The surface that this binder covers is made of helices and their adjoining loops, with a hydrophobic patch bordered by lysines and by several acidic side chains. It belongs to a DUF2007 domain-containing protein from Saprospiraceae, and the binder is a nanobody (VHH). Every structure and binding outcome here is a prediction, with no measurement behind it.

Target sequence: MEGWKKIMTIKDNYLAELKRVFLSKNGIDAMLMSKSQESIKFSLNGIDLYVREGQFEIASILLFENEED

Starting nanobody: EVQLVESGGGVVQPGGSLRLSCAASGFTVSSFIMYWYRQAAGIERELIASITRRGRIAYVDSVKGRFTISRDNSENTMYLQMNSLRAEDTGLYYCAALDPGGRRSPGGPLPDYWGQGTLVTVSS

Computed backbone of the complex, before any changes:
Amino acid sequence: MEGWKKIMTIKDNYLAELKRVFLSKNGIDAMLMSKSQESIKFSLNGIDLYVREGQFEIASILLFENEED
Amino acid sequence: EVQLVESGGGVVQPGGSLRLSCAASGFTVSSFIMYWYRQAAGIERELIASITRRGRIAYVDSVKGRFTISRDNSENTMYLQMNSLRAEDTGLYYCAALDPGGRRSPGGPLPDYWGQGTLVTVSS
Repeated sequence: MEGWKKIMTIKDNYLAELKRVFLSKNGIDAMLMSKSQESIKFSLNGIDLYVREGQFEIASILLFENEED
Repeated sequence: EVQLVESGGGVVQPGGSLRLSCAASGFTVSSFIMYWYRQAAGIERELIASITRRGRIAYVDSVKGRFTISRDNSENTMYLQMNSLRAEDTGLYYCAALDPGGRRSPGGPLPDYWGQGTLVTVSS
């Protein structure tokens, strides 16, 4: 997707929405996508979380704050 | 008691510079993950810069190359050097801190501690 970058894939639809909301509370535009819009609830490949490309680096710190430390 | 106190805000012309300070007490600035947020009138707070415990730094692209986050452990203070300021940089600037040993939610942890904010106005 133009202007968006995949930051993680999440198997649990409820957890995916919780992460989208968390990013939104920090002013980060986020979007959930599956390979099929009809199957977002039942995607066997998980649900992809996208953020705006210009917010990718800082969103990574927010989502994975202990990854580097 | 943990406290964060911002200072250094003011009124500047476009193209100008300001240095914000975030003086910390009750913890060492290098032991928490530290953040700068800003909030313009009528919109959500936006995370703009962060520095991890080991000093890894991230920015949103809209400030990258113009703003520099840093910290000084001897002064227990975090800074935001803001250069080439634009009208759209106008807003309240907050520092915030996350205790890495604190509670975690499934969506992700919000910062545990917040300053009161310092106002930056960029106008002609």

Numbering runs sequentially along each chain, not by an antibody scheme. At the start, the nanobody's framework lies against target N26, G27, I58 and L62. Of its binding loops, CDR1 meets target L62 and E65, CDR2 reaches from E57 to D69, and CDR3 covers L18 and F22. Each trial makes one or more replacements in the working design, the best nanobody so far.

Trial 1 makes G107→P in CDR3, where the glycine grazes target L15, L18, K19, F22 and L63. The replacement is predicted to be unfavorable for binding and is dropped. Proline rests against target L18, K19 and F22, with a backbone hydrogen bond to K19, but binder P106 loses target L18 and binder A58 loses target I61. The rigid ring may gain its contacts by displacing others.

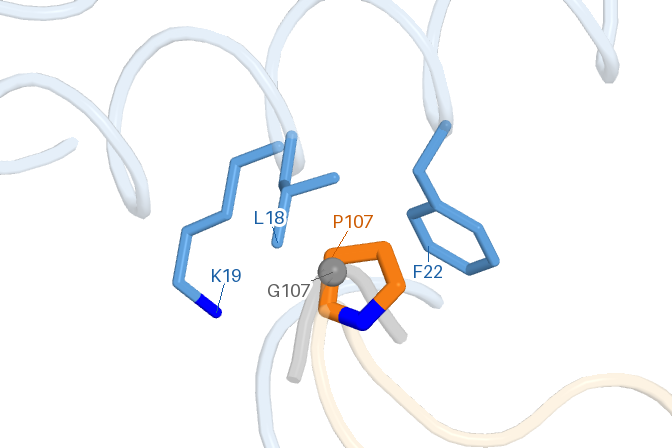
G107→P beside target L18, K19 and F22, with the old residue gray, the new one orange and the target's residues blue. Throughout, dashed lines are the polar contacts of just the one model drawn; the discussion ignores those that don't recur across predictions.

Trial 2, R53→Y, replaces a CDR2 arginine that forms a salt bridge with target D69. With this change the modelled complex stays about as strong as before, and arginine remains. Tyrosine only brushes target E65 and D69, which suggests that the salt bridge contributes little.

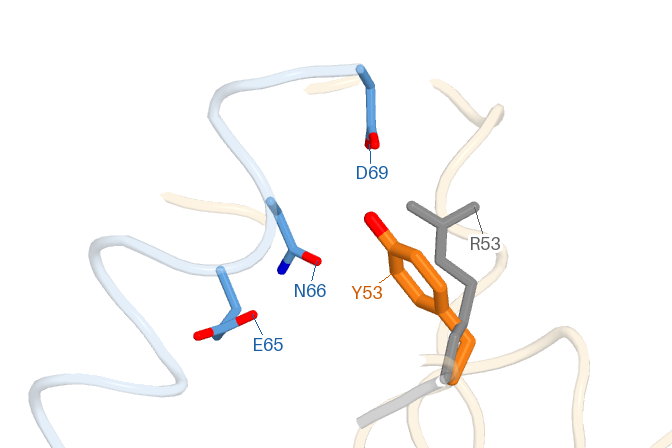
R53→Y near target E65, N66 and D69.

Trial 3, R104→F, alters a CDR3 arginine in faint contact with target N66. Judged against the working design, it confers no real change in predicted binding and is not kept. The ring finds no lasting partner, so its hydrophobic surface probably goes unused.

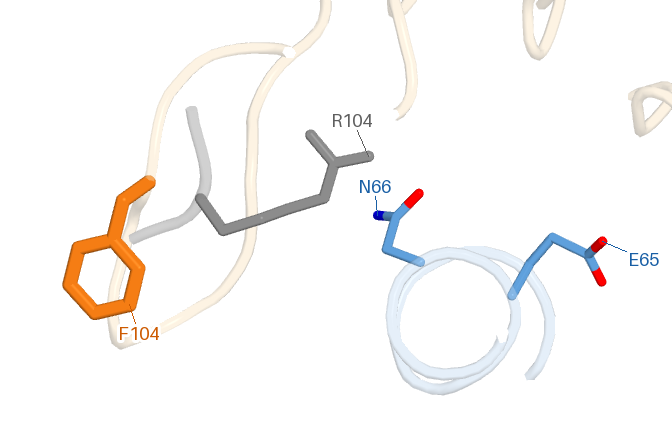
R104→F near target E65 and N66.

Trial 4 makes G108→F, at a CDR3 glycine that skims target F22. This is computed to be unfavorable for binding, and glycine stays. The variant cannot be placed reliably on the target, so no contacts explain the result. The loop may need glycine's small size or flexibility here.

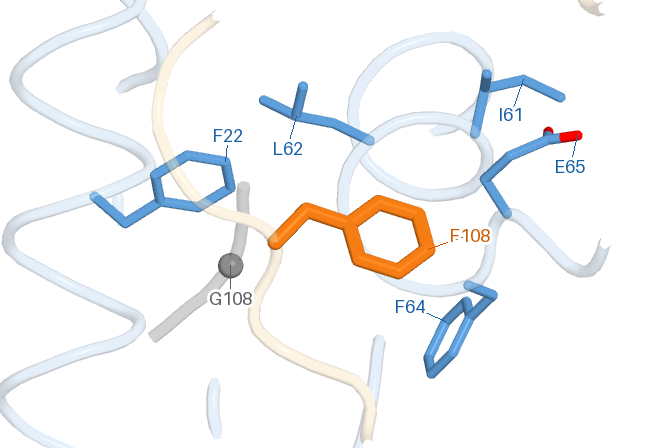
G108→F with target F22, I61, L62, F64 and E65.

Trial 5, I33→N, changes a CDR1 isoleucine lying against target E65. Owing to this replacement the modelled complex strengthens, and N33 enters the working design. Asparagine hydrogen-bonds to target N66, although binder Y35 loses its packing with target L62. A neutral amide plausibly suits this polar stretch better than a hydrocarbon does.

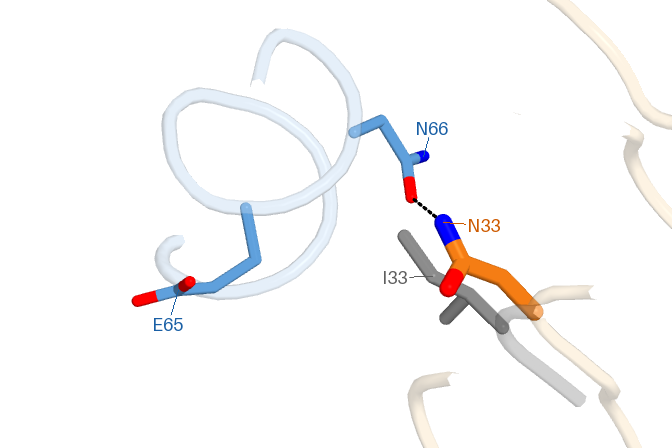
I33→N beside target E65 and N66.

Trial 6 makes L110→Q in CDR3, where leucine sits against target F22 and K25. Compared with the working design, predicted binding is about the same, so leucine stays. Glutamine keeps target F22 and trades K25 for a hydrogen bond to N26, while binder Y35 and S50 settle against target L62 and I58 respectively. Gains and losses may roughly cancel.

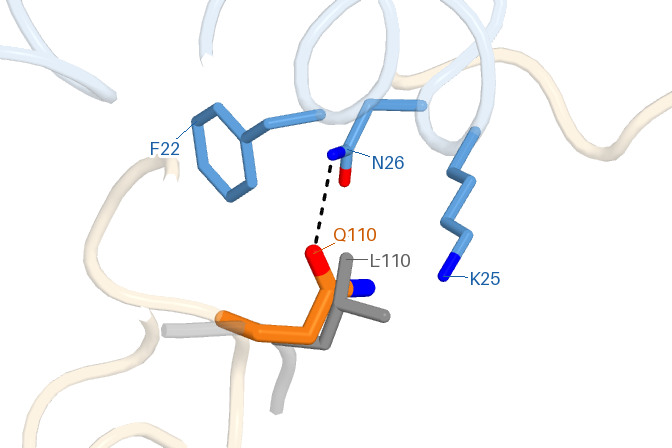
L110→Q beside target F22, K25 and N26.

Trial 7, P106→G, removes a CDR3 proline that rests on target L18 and makes a backbone hydrogen bond to K19. The replacement is predicted to be unfavorable and is discarded. Glycine merely grazes target L15 and L18. Proline likely supplies both a nonpolar surface and a restrained backbone that positions the loop.

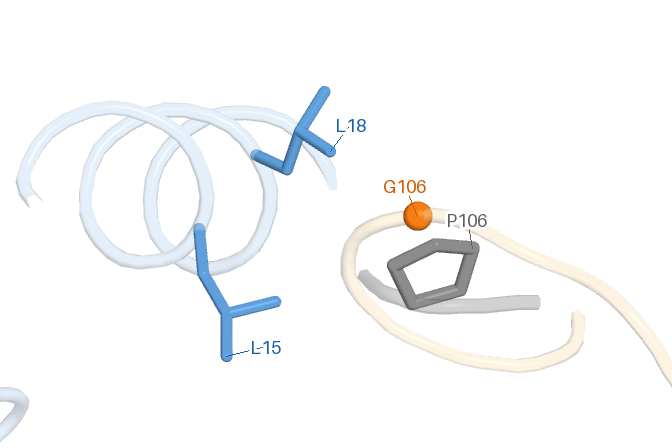
P106→G near target L15 and L18.

Trial 8, G107→A, returns to the glycine that lightly touches target L18, K19 and F22. With alanine there the modelled complex weakens, and glycine is retained. Alanine contacts target L18 and F22 and hydrogen-bonds through its backbone to K19, but binder P106 loses target L18 and binder L110 loses target K25. As with proline, a side chain here seems to unsettle neighboring contacts.

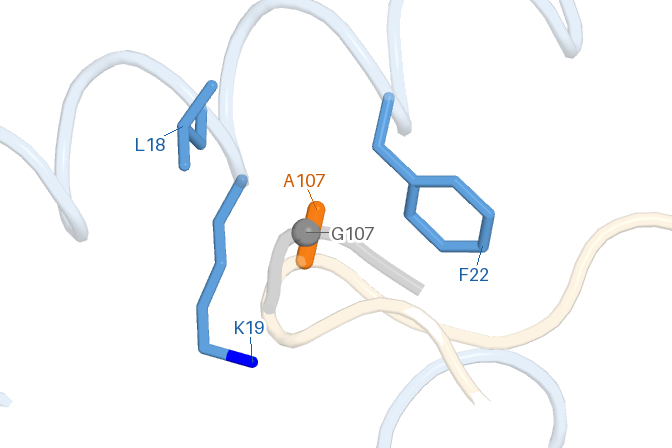
G107→A beside target L18, K19 and F22.

Trial 9 combines A58→R/R104→Y. In CDR2, A58 nestles against target E57, I58 and I61, while binder R104 has no persistent contact. Judged against the working design, the pair confers greatly diminished predicted binding and is dropped. No dependable bound arrangement emerges. Arginine may crowd the space that alanine fits, but neither replacement is tested alone.

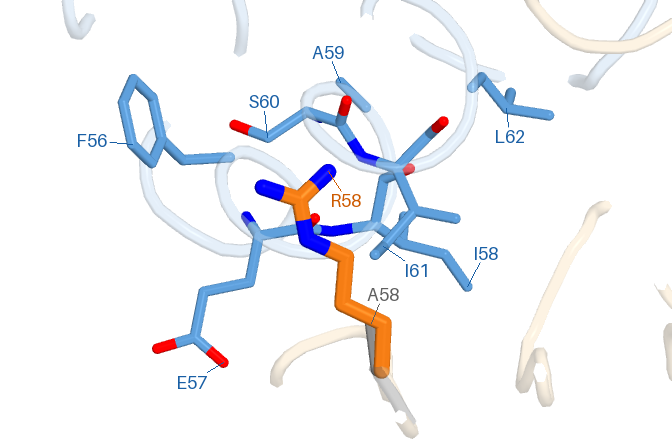
A58→R, superimposed on the earlier design's pose, among target residues including E57, I58 and I61.

Trial 10 combines R53→Q/P109→A. At this stage binder R53 only grazes target D69, and P109 in CDR3 lies against target N66. The pair is predicted to be favorable for binding, and both are carried forward. Glutamine has no stable partner and alanine just brushes target F22. These contacts do not explain the gain, and neither replacement can take the credit alone.

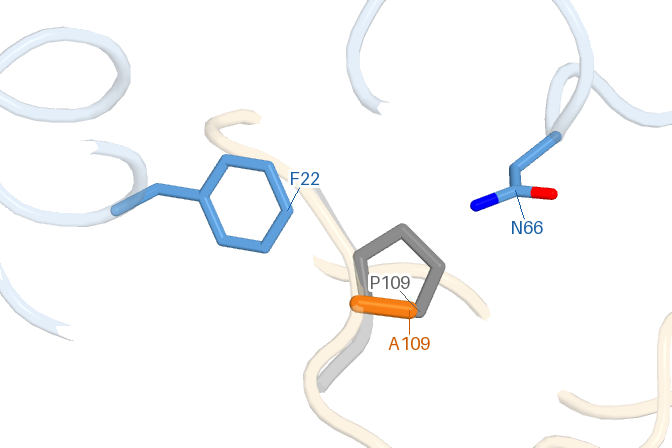
P109→A with target F22 and N66.

Trial 11, Y59→R, changes a CDR2 tyrosine whose backbone hydrogen-bonds to target E57. Owing to this replacement the computed complex weakens, so tyrosine stays. Arginine loses the bond and only skims target E57 and I58. Tyrosine may help hold the backbone in place, a role that a positive charge near an acid need not fill.

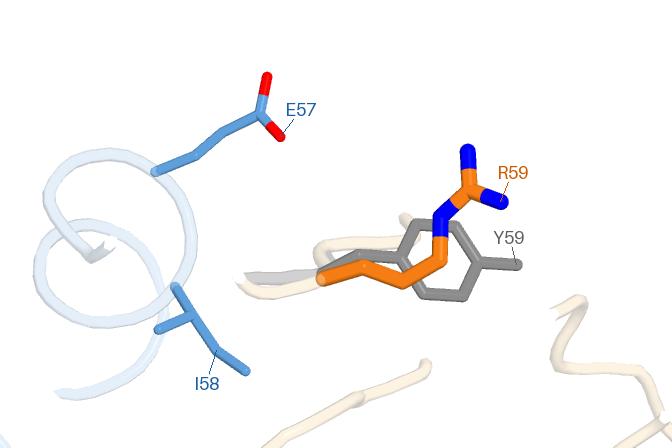
Y59→R near target E57 and I58.

Trial 12 makes Y35→A/G108→R. The CDR1 tyrosine leans on target L62, and the CDR3 glycine lightly meets target F22. Relative to the working design, the pair confers far poorer predicted binding and is rejected. The variant's position on the target is uncertain. Loss of the aromatic ring, added bulk in CDR3, or both could be responsible.

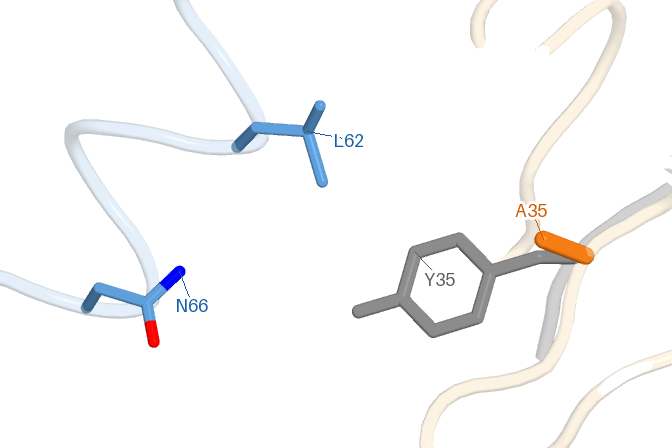
Y35→A with target L62 and N66.

Trial 13, R54→K, replaces a CDR2 arginine that has no regular contact with the target. It is predicted to be neutral for binding, and arginine remains. Lysine finds no partner either, and preserving the charge probably leaves the surroundings much as they were.

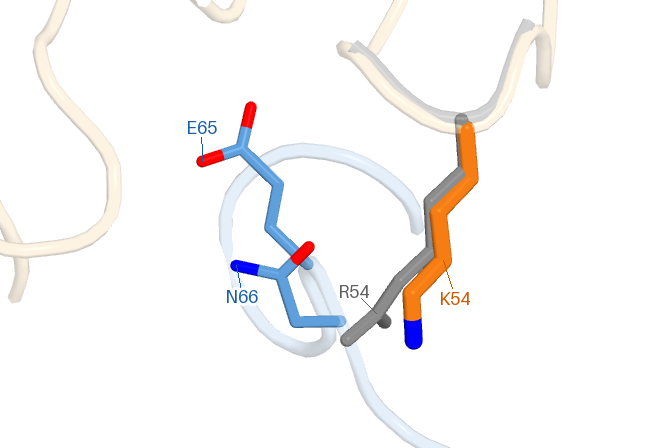
R54→K with target E65 and N66.

Trial 14 makes P106→W/G108→F in CDR3, where proline rests on target L18 and glycine grazes F22. Owing to the pair, the modelled complex weakens greatly, and neither is kept. Tryptophan only brushes target K19, N66 and E67, phenylalanine takes over target L18, and binder R54 gains a salt bridge with target E68. The large rings seem to force a different fit on the loop, though their effects cannot be separated.

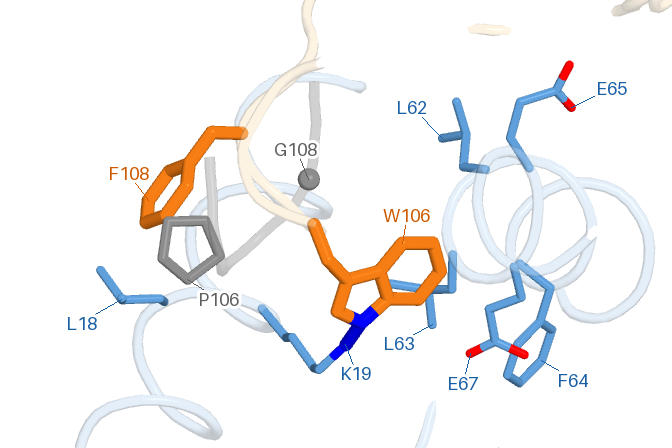
P106→W/G108→F among target residues including L18, K19 and E67.

Trial 15, L98→K, changes a CDR3 leucine with no sustained target contact. Judged against the working design, it confers improved predicted binding and is adopted. Lysine forms a salt bridge with target E65. Its long, positively charged side chain likely helps by reaching an acid to which leucine offers nothing.

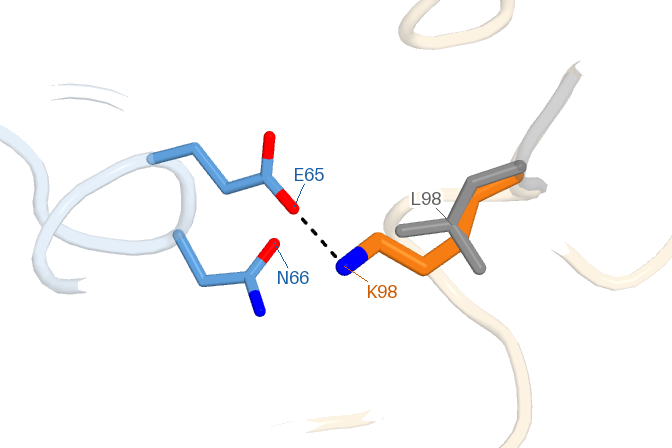
L98→K beside target E65 and N66.

Trial 16 makes N33→E in CDR1, where asparagine now touches target E65 and N66 only lightly. The replacement is predicted to be strongly unfavorable, and asparagine stays. There is no trustworthy bound structure to inspect, but repulsion between the new glutamate and target E65 is a reasonable inference.

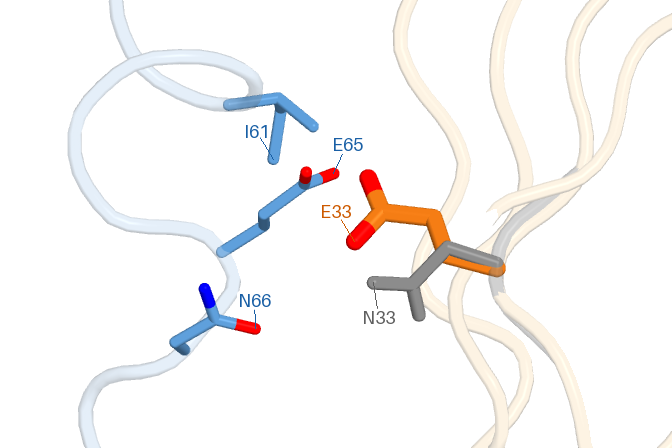
N33→E, superimposed on the earlier design's pose, with target I61, E65 and N66.

Trial 17, S50→T, adds a methyl group to a CDR2 serine that skims target I58 and I61. The modelled complex holds about as well as before, and serine is retained. Threonine fits against target I58, but binder Y59, K98 and R104 lose their respective contacts with target E57, E65 and N66. The added packing appears to be offset by these losses.

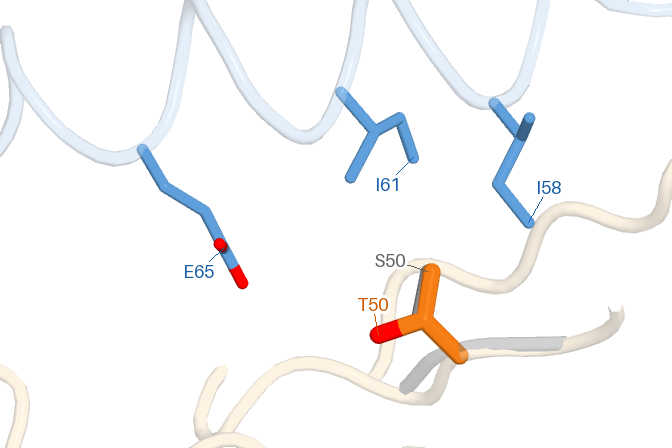
S50→T near target I58, I61 and E65.

The best design overall carries I33→N/R53→Q/L98→K/P109→A. It is predicted to bind far better than the starting nanobody, and its interface is modelled with confidence.

Final nanobody: EVQLVESGGGVVQPGGSLRLSCAASGFTVSSFNMYWYRQAAGIERELIASITQRGRIAYVDSVKGRFTISRDNSENTMYLQMNSLRAEDTGLYYCAAKDPGGRRSPGGALPDYWGQGTLVTVSS

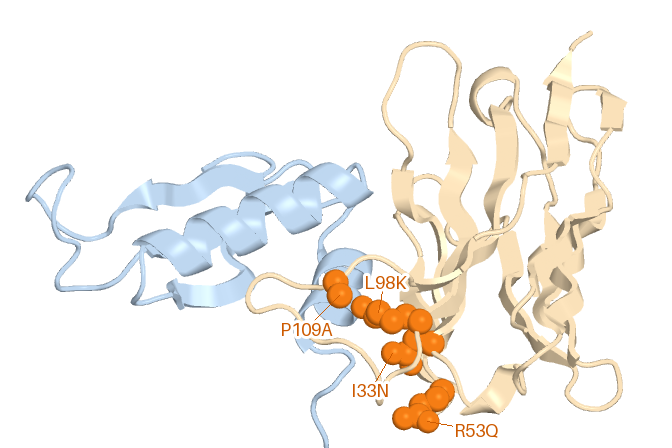
The whole final complex, with the target pale blue, the binder pale orange and the side chains that differ from the start as orange spheres.

Against this target, the predictions favor a binder anchored through its framework and CDR2. Binder L47, A58 and V60 provide nonpolar side chains for the patch formed by target I58, I61 and L62. Binder Y37 hydrogen-bonds to target N26, binder K64 pairs with target E57, and the backbones of binder R45, L47, Y59 and D61 bond to target G27, N26, E57 and G54 respectively.

Along the target's acidic end, the predictions favor neutral polar or well-placed positive side chains: asparagine at binder position 33, lysine at 98 for a salt bridge to target E65, and tyrosine at 35 for a hydrogen bond to the same acid. Binder R54 also pairs with target E68 in the final model, whereas a charge at binder position 53 seems dispensable, and Q53 and A109 are supported only as a pair. Over target L18, K19 and F22, the favored CDR3 keeps proline at 106 and glycines at 107 and 108, with leucine or glutamine at 110. The binder changes to avoid are an acid at 33, arginine at 59, loss of proline at 106 and larger residues at 107 or 108. Bulk at 58 and loss of the ring at 35 also look risky, though that evidence comes only from paired replacements.